The target is an ASCH domain-containing protein from Rhodobacterales, or possibly one domain of it: MTNRHKMTFVNPTFHPGLNITVRHGDKWARLARIGDLIEIDGPEGVISAPVAGLLHCAEIADIPDGIMALEHDTDARNHTGLRRILDDIYGPTDSGLREVTVVFLTIE

The starting binder is a nanobody (VHH): DVQLQESGGGSVQAGGSLTLSCTASGLIYVIESMGWYRQAPGKERELIATISSGGTTNYKDSVQGRFIITRDNTGDNTKSTVTLQMNRLKPEDTAVYYCNTQLKHTDDQTWGQGTRVTVSS

In silico complex, binder last:
């Protein structure tokens, strides 16, 4: 029951152990399960990182600060930074809520 | 918003070379990777080559060693241009080639209009 999924990361700056990537919408909450493998294209080849958890949030602010700090993208290690990135891509939301999915990855 | 402008392509005899170019403009800082897919008639669109904003390249096995993807951001942080140098072209490389960008923190992609490449035997 383990599926493989591919994600591309810009200059992944993973720290050892638990990392997150926050993705717009609910796609990864529907697609992935704990224990699935994420194949990451990195500068030293492809690495496989198990999904250690998933957190689907109706709003960016629902992500706890401590979890947000685990984001591999330094521009998105806080709520303001992540909101800016997604608002720049999509425009601000009418509701004021930005749906996201937190994907937890174990990096060895 | 990211906008893509493709150029290059055309017809060439087998063994020849072509260069494709793709310029992204707009929100360059959100681009995670750029690259090319291709689609031959009756076939699925397939990933050929990518280059990340940090310079990491990946190639489909069948083009490794023949195709070279490079990126040039010098002098203009409002645009990012990638080129695909296609060498030793074969008839099976005949396809429509689509420039593609992948944006950070989303699974959305931006696609170019497509550039036809024809390789005659």
């Amino acid at each position: 029951m383990t599926n493989r999924h591919k994600m591309t990361f810009v200059n992944p700056t993973f720290h050892p152990g638990l990392n997150i990537t926050v993705r717009h919408g609910d796609k990864w909450a529907r697609l992935a399960r704990i224990g699935d493998l994420i194949e990451i294209d990195g500068p030293e080849g492809v690495i496989s990182a198990p999904v250690a958890g998933l957190l689907h949030c109706a709003e960016i602010a629902d992500i706890p600060d401590g979890i947000m700090a685990l984001e591999h993208d330094t521009d998105a290690r806080n709520h303001t930074g992540l909101r800016r990135i997604l608002d720049d891509i999509y425009g601000p939301t009418d509701s004021g809520l930005r749906e996201v999915t937190v994907v937890f990855l174990t990096i060895e | 918003d990211v906008q893509l402008q493709e150029s290059g392509g055309g017809s060439v005899q087998a063994g020849g070379s072509l260069t494709l170019s793709c310029t992204a403009s707009g929100l360059i800082y959100v681009i995670e990777s750029m690259g090319w897919y291709r689609q031959a008639p009756g076939k699925e669109r397939e990933l050929i080559a990518t280059i990340s904003s940090g310079g990491t390249t990946n190639y489909k096995d069948s083009v490794q060693g023949r195709f070279i993807i490079t990126r040039d951001n010098t002098g203009d942080n409002t645009k990012s241009t990638v080129t695909l140098q296609m060498n030793r072209l074969k008839p099976e490389d005949t396809a429509v080639y689509y420039c593609n960008t992948q944006l950070k923190h989303t699974d959305d992609q931006t696609w170019g209009q497509g550039t036809r490449v024809t390789v005659s035997s």

Residues are numbered sequentially along each chain, without an antibody numbering scheme. Every structure and outcome here is computed, and none is measured.

The site spans the target's loop at T8 to T13, a strand at V22 to H24, helical K27 and W28, and the stretch from D41 to E44. Beside these lie an acidic loop carrying E71, D73, D75 and A76, and a helical face from L82 to Y90.

In the starting model, the binder's CDR1 meets target D88, I89 and T8 to V10, while CDR2 touches P43. CDR3 reaches across the strand, acidic loop and helical face, with salt bridges from binder K104 to target D73 and D75, and from binder D107 to target R23 and K27. Each candidate is built on and compared with the reference, the best design up to that point.

## Candidate 1: S33G, N58K and H105F

With S33G, N58K and H105F, predicted binding comes out stronger than for the starting design. In CDR3, binder H105 hydrogen-bonds to target D73 and the V22 backbone, but also lies among the nonpolar A76, L82 and I85. F105 gives up those bonds, keeps the backbone pairing with H24 and nestles against V22, A76, L82 and I85. A phenyl ring plausibly suits this greasy pocket better than an imidazole.

In CDR2, N58 only grazes target D41, whereas K58 hydrogen-bonds to the P12 backbone and lies along the acidic E44. Position 33 in CDR1 stays marginal. No substitution can be credited alone, and all three enter the reference.

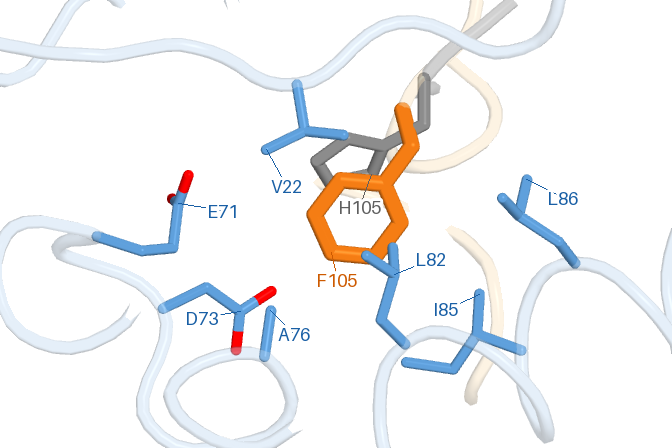
H105F, with the old side chain in gray, the new one in orange, and target residues including V22, D73, A76, L82 and I85 in blue. Only one of the repeated predictions is pictured each time, with dashes for its possible hydrogen bonds; a bond that most other predictions lack is treated as absent in the text.

## Candidate 2: L103N and F105M

With L103N and F105M installed, the binder is predicted to be far inferior to the reference. No reliable pose emerges, so the new contacts are unknown. Asparagine puts a polar amide where binder L103 covers target I89, and methionine replaces the rigid ring at 105 with a flexible chain. Either could loosen CDR3, and neither is kept.

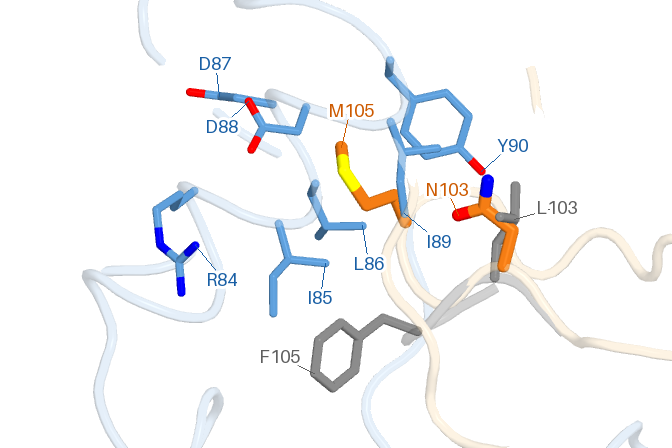
F105M and L103N, laid onto the reference pose beside target R84 to Y90.

## Candidate 3: L103Y

The binder bearing L103Y is expected to stick to the target better than the reference. Both leucine and tyrosine rest on target I89, so the gain comes without a new partner. The broad face of the ring may cover that hydrophobic side chain more fully. Y103 joins the reference.

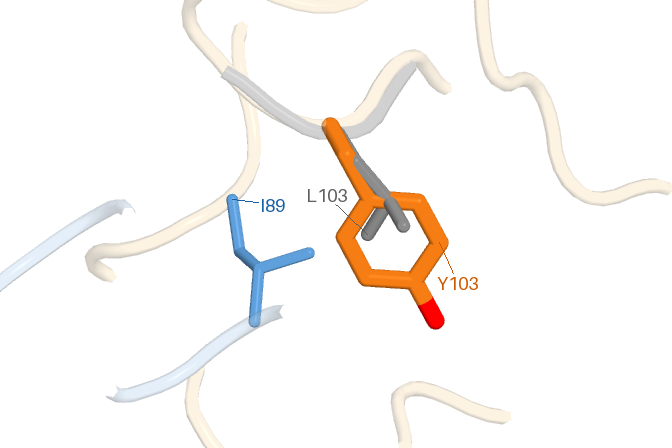
L103Y beside target I89.

## Candidate 4: Y103W

Applied to this binder, Y103W is predicted to be detrimental to binding. Tryptophan still meets target I89, and binder F105 even adds a contact with L86, so the contacts do not explain the decline. The larger indole may fit less comfortably than tyrosine. Y103 stays.

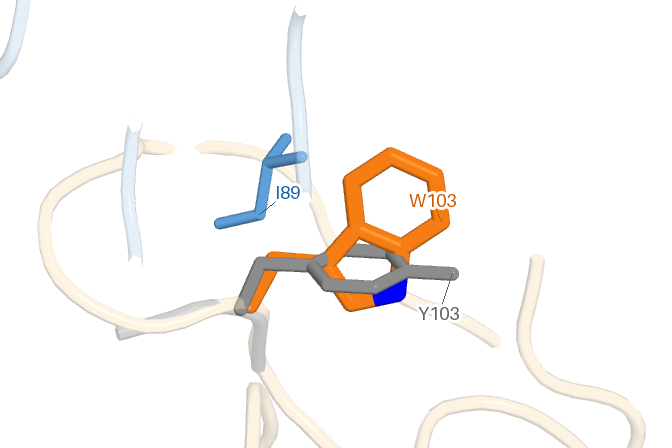
Y103W next to target I89.

## Candidate 5: Y29Q and Q102I

With Y29Q and Q102I, computed binding comes out much weaker than for the reference. Binder Y29 lies over target R84, I85 and D88 and hydrogen-bonds to D88, while Q29 finds no lasting partner. In CDR3, Q102 hydrogen-bonds to the backbone of target T8 and V10. Isoleucine has no side-chain group for such bonds and retains only a nonpolar contact with V10.

The hydrogen bond from binder T50 to target N11 also disappears. The blame cannot be divided between the substitutions, and both are dropped.

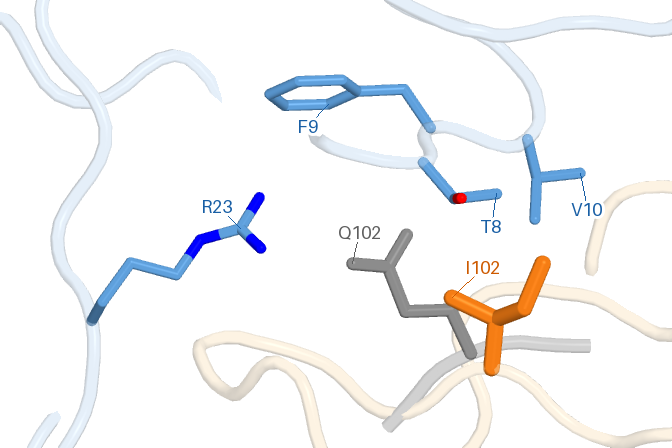
Q102I with target T8, F9, V10 and R23.

## Candidate 6: Q102E

With Q102E installed, the binder is modelled as inferior to the reference. Glutamate keeps contact with target T8 and V10, shifts its backbone hydrogen bonding from T8 to F9, and forms a salt bridge with R23.

That looks attractive, but glutamine can both donate and accept hydrogen bonds, whereas a carboxylate only accepts them and is costly to strip of water. The salt bridge may not repay that cost. Q102 is retained.

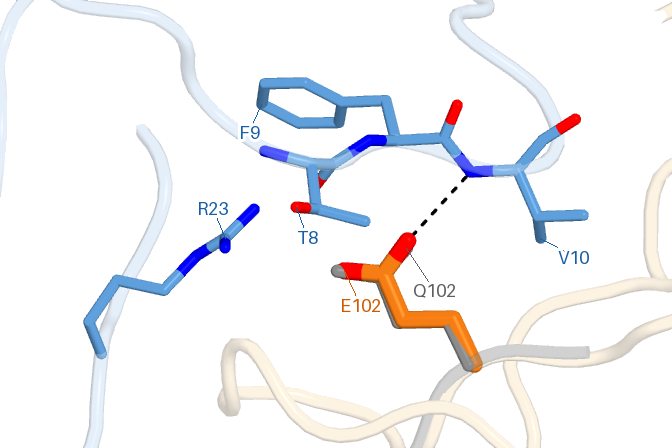
Q102E among target T8, F9, V10 and R23.

## Candidate 7: K58W, Y103G and F105N

The binder bearing K58W, Y103G and F105N is predicted to stick far worse than the reference, and it has no dependable pose. Glycine removes the side chain covering target I89, asparagine brings a small polar group to the pocket around L82 and I85, and tryptophan replaces the lysine that bonds to P12. Losing both CDR3 rings is a plausible cause, though nothing isolates it. The reference stands.

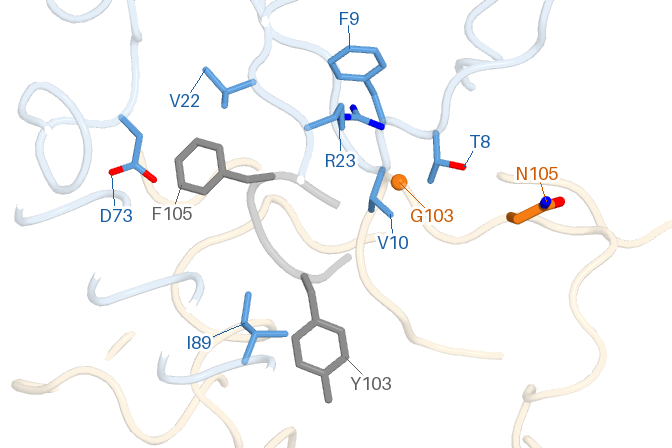
F105N and Y103G, laid onto the reference pose with target residues including V22, R23, D73 and I89.

## Candidate 8: K58M and Q102L

Together, K58M and Q102L are predicted to be detrimental to binding. Binder M58 touches target N11 and P43 but lacks lysine's hydrogen bond to P12 and its contact with E44. L102 lies against T8, F9 and V10 without glutamine's hydrogen bonds. Binder L47 also slips away from target G42 and P43.

Both substitutions trade a polar tip for a nonpolar one, which suggests that the exposed backbone of this target loop prefers hydrogen-bonding partners. Neither is carried forward.

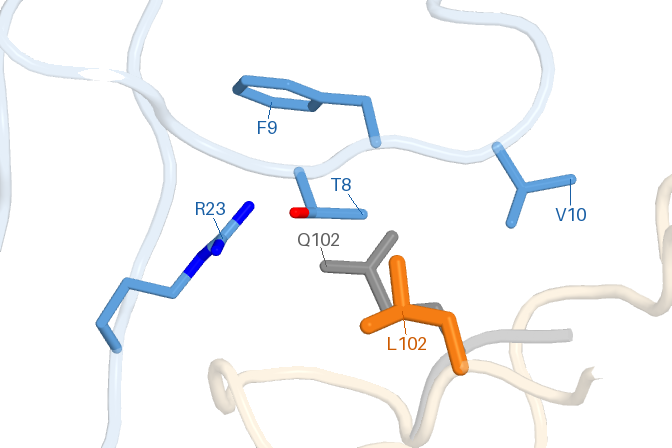
Q102L with target T8, F9, V10 and R23.

## Candidate 9: L27Y, Y29W and T106W

With L27Y, Y29W and T106W, predicted binding comes out far weaker than for the reference. The model cannot place this binder with confidence. In the reference, binder L27 and Y29 both meet target D88, while T106 touches Y90 and bonds to R23 through its own backbone. Every replacement is bulkier, so crowding is a reasonable guess, but its location is unknown. All three are discarded.

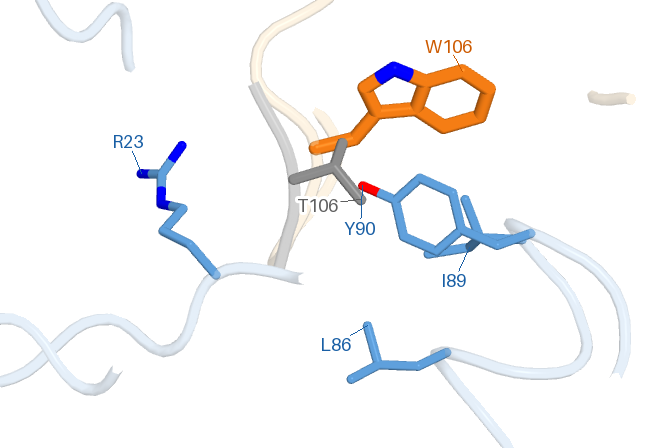
T106W near target R23, L86, I89 and Y90.

## Candidate 10: Y59L and N100Q

With Y59L and N100Q installed, the binder is expected to be superior to the reference. Before and after, position 59 in CDR2 only brushes target P43 and E44, and position 100 in CDR3 only brushes V10.

The differences lie nearby. Binder E32 and T50 gain contact with target V10, and K58 with N11, while Q102 lets go of V10 and D107 loses its packing against W28. The binder may settle differently on the target loop, but direct contacts do not account for the gain. Both substitutions enter the reference.

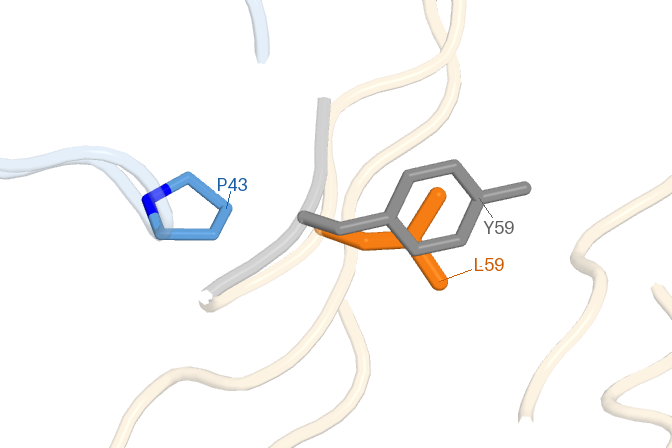
Y59L beside target P43.

## Candidate 11: G33A, Y103F and D108N

The binder bearing G33A, Y103F and D108N is computed to stick much worse than the reference. Although each change is chemically modest, no trustworthy pose results. Alanine adds a methyl near target V10, phenylalanine removes the hydroxyl from the ring over I89, and asparagine neutralizes the aspartate that hydrogen-bonds to Y90. The reference contacts do not single out a cause, and none of the three is kept.

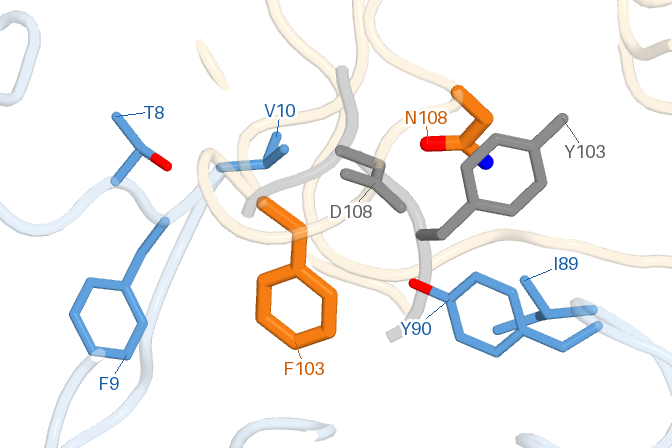
Y103F and D108N, laid onto the reference pose with target T8, F9, V10, I89 and Y90.

## Candidate 12: Y29F and T56S

Applied to this binder, Y29F and T56S are predicted to be roughly neutral for binding. F29 holds none of tyrosine's contacts with target R84, I85 and D88 consistently. In CDR2, S56 preserves the backbone hydrogen bond to target N11 but loses threonine's touch on T13.

These lost contacts apparently contribute little, which makes Q102I the likelier liability in candidate 5, although glutamine at 29 could carry its own cost. The reference is unchanged.

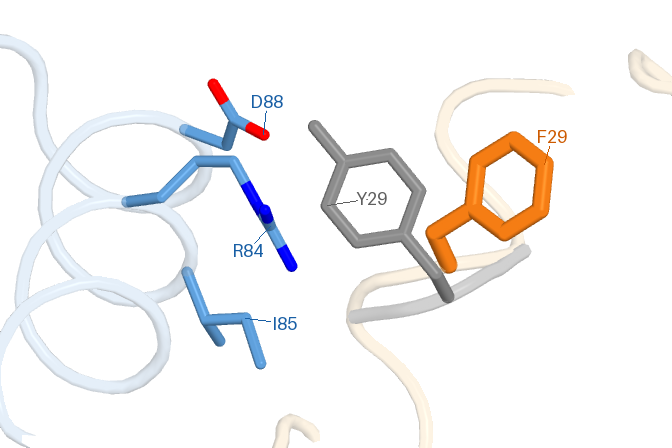
Y29F beside target R84, I85 and D88.

## Candidate 13: K58I and Y103L

With K58I and Y103L, modelled binding comes out weaker than for the reference. Binder I58 keeps only target P43, losing N11, E44 and the hydrogen bond to P12. Binder D61 also ends up close to the like-charged E44. L103 still touches I89, but it undoes the gain of candidate 3, so the decline cannot be assigned to position 58 alone. K58 and Y103 stay.

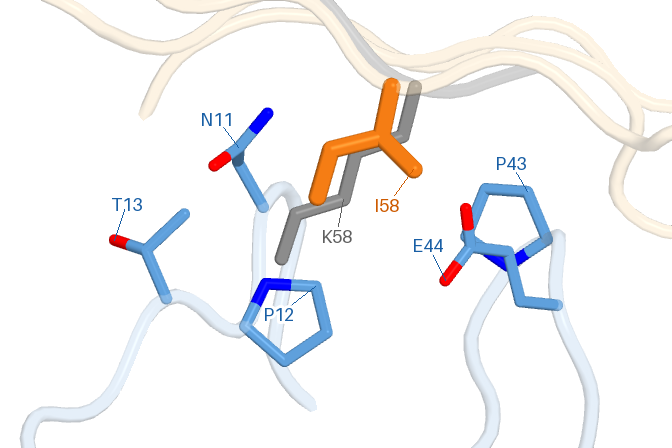
K58I with target N11, P12, T13, P43 and E44.

## Candidate 14: E32N and Y103D

With E32N and Y103D installed, the binder is predicted to be greatly inferior, and its placement is unresolved. Binder E32 in CDR1 hydrogen-bonds to the target V10 backbone, which the shorter asparagine may not reach. Aspartate at 103 would set a charge against hydrophobic I89. Either could be harmful, and both are dropped.

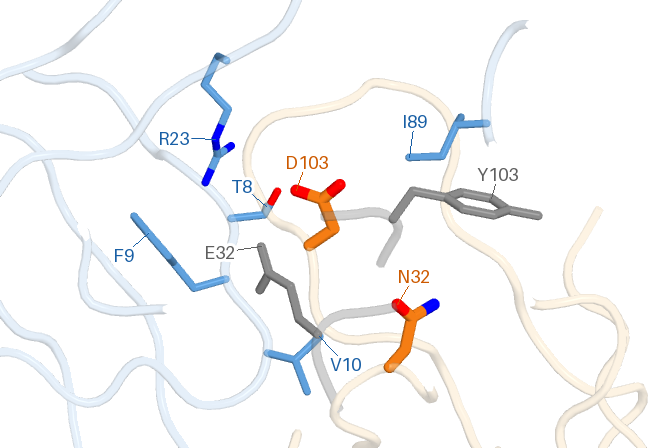
Y103D and E32N, laid onto the reference pose with target T8, F9, V10, R23 and I89.

## Candidate 15: Y29F and F105D

The binder bearing Y29F and F105D is expected to stick far worse than the reference. It yields no credible pose. Since Y29F is tolerated in candidate 12, F105D is the probable cause. It would put a carboxylate into the pocket lined by target V22, A76, L82, I85 and L86, close to the acidic E71 and D73. The reference holds.

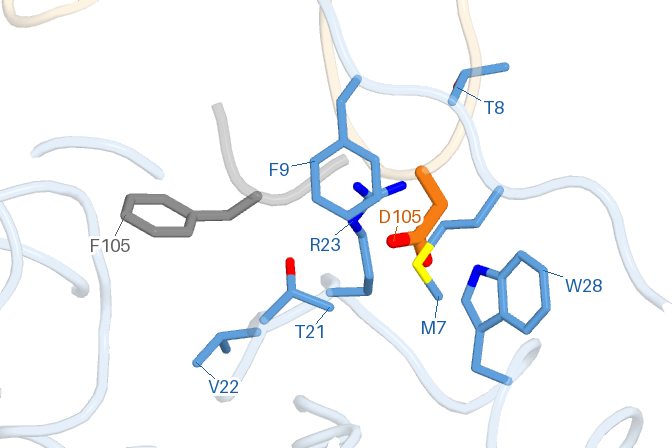
F105D, laid onto the reference pose with target residues including F9, V22, R23 and W28.

## Candidate 16: Y29F and T57I

In combination, Y29F and T57I are predicted to be about neutral for binding. Here binder F29 touches target D88, but loses the hydrogen bond and the contacts with R84 and I85. Position 57 in CDR2 only skims N11 with either side chain, while binder K58 gains a hydrogen bond to it. The Y29 hydroxyl again appears dispensable, but neither substitution is adopted.

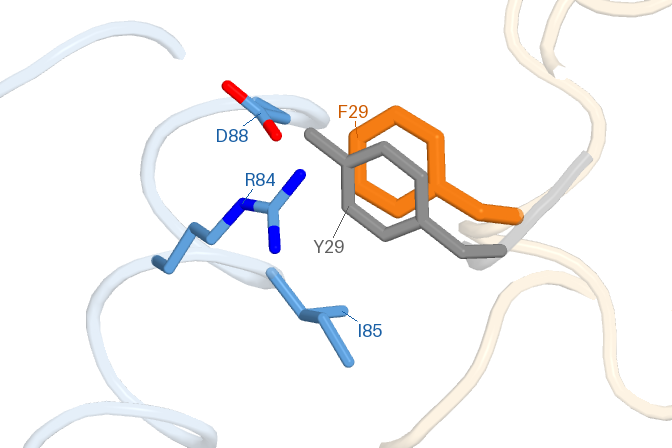
Y29F with target R84, I85 and D88.

## Candidate 17: K58S, K104R and F105Q

With K58S, K104R and F105Q, predicted binding comes out weaker than for the reference. Binder R104 preserves the salt bridges to target D73 and D75. S58 hydrogen-bonds to E44 but no longer reaches N11 or P12. Q105 keeps the backbone pairing with H24 and touches A76 and L82, yet loses V22, E71, I85 and L86. The less well filled pocket probably contributes, though the effects are not separated. None is kept.

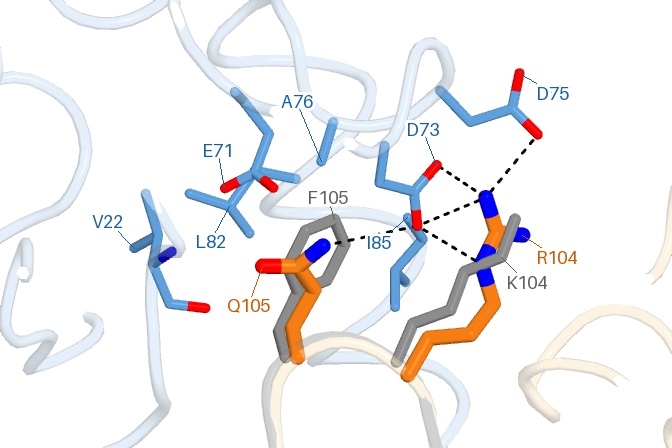
F105Q and K104R with target residues including V22, D73, D75, A76, L82 and I85.

## The final design

The best design is candidate 10, which carries S33G, N58K, Y59L, N100Q, L103Y and H105F. It is predicted to bind far better than the starting design, and its modelled interface is confident.

Its sequence is: DVQLQESGGGSVQAGGSLTLSCTASGLIYVIEGMGWYRQAPGKERELIATISSGGTTKLKDSVQGRFIITRDNTGDNTKSTVTLQMNRLKPEDTAVYYCQTQYKFTDDQTWGQGTRVTVSS

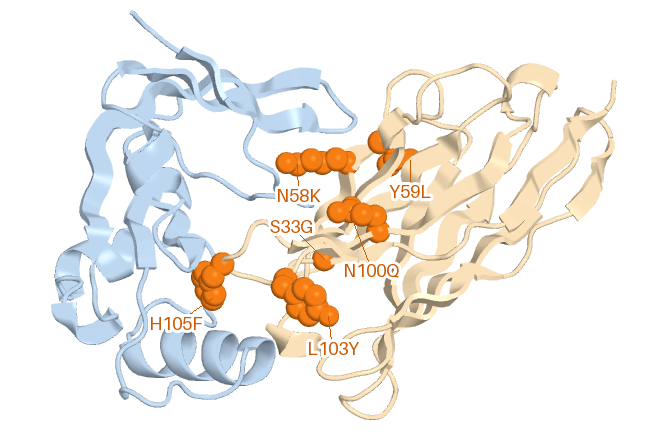
The whole final complex, with the target in pale blue, the binder in pale orange and the side chains that differ from the start as orange spheres.

## What this target wants

The predictions favor an interface centered on CDR3, with phenylalanine at binder position 105 filling the pocket of target V22, A76, L82, I85 and L86. At 103 they favor tyrosine over both leucine and tryptophan for covering I89, the only gain traced to a single substitution.

Along the target's T8 to T13 loop, they favor hydrogen-bonding partners: neutral glutamine at binder 102 and, on evidence from combined changes, lysine at 58. The final model also pairs binder K104 with target D73 and D75, D107 with R23 and K27, E32 with the V10 backbone and D108 with Y90, though none is tested alone. G33, L59 and Q100 arrive in favorable combinations without a clear direct role. Phenylalanine at 29, serine at 56 and isoleucine at 57 appear tolerated.

The predictions argue against small polar or acidic residues at 103 and 105, glutamate or aliphatic residues at 102, and enlarging 27, 29 and 106 together. Only Y103W and Q102E are shown to be unfavorable on their own, and both warn that an added contact or salt bridge need not improve predicted binding.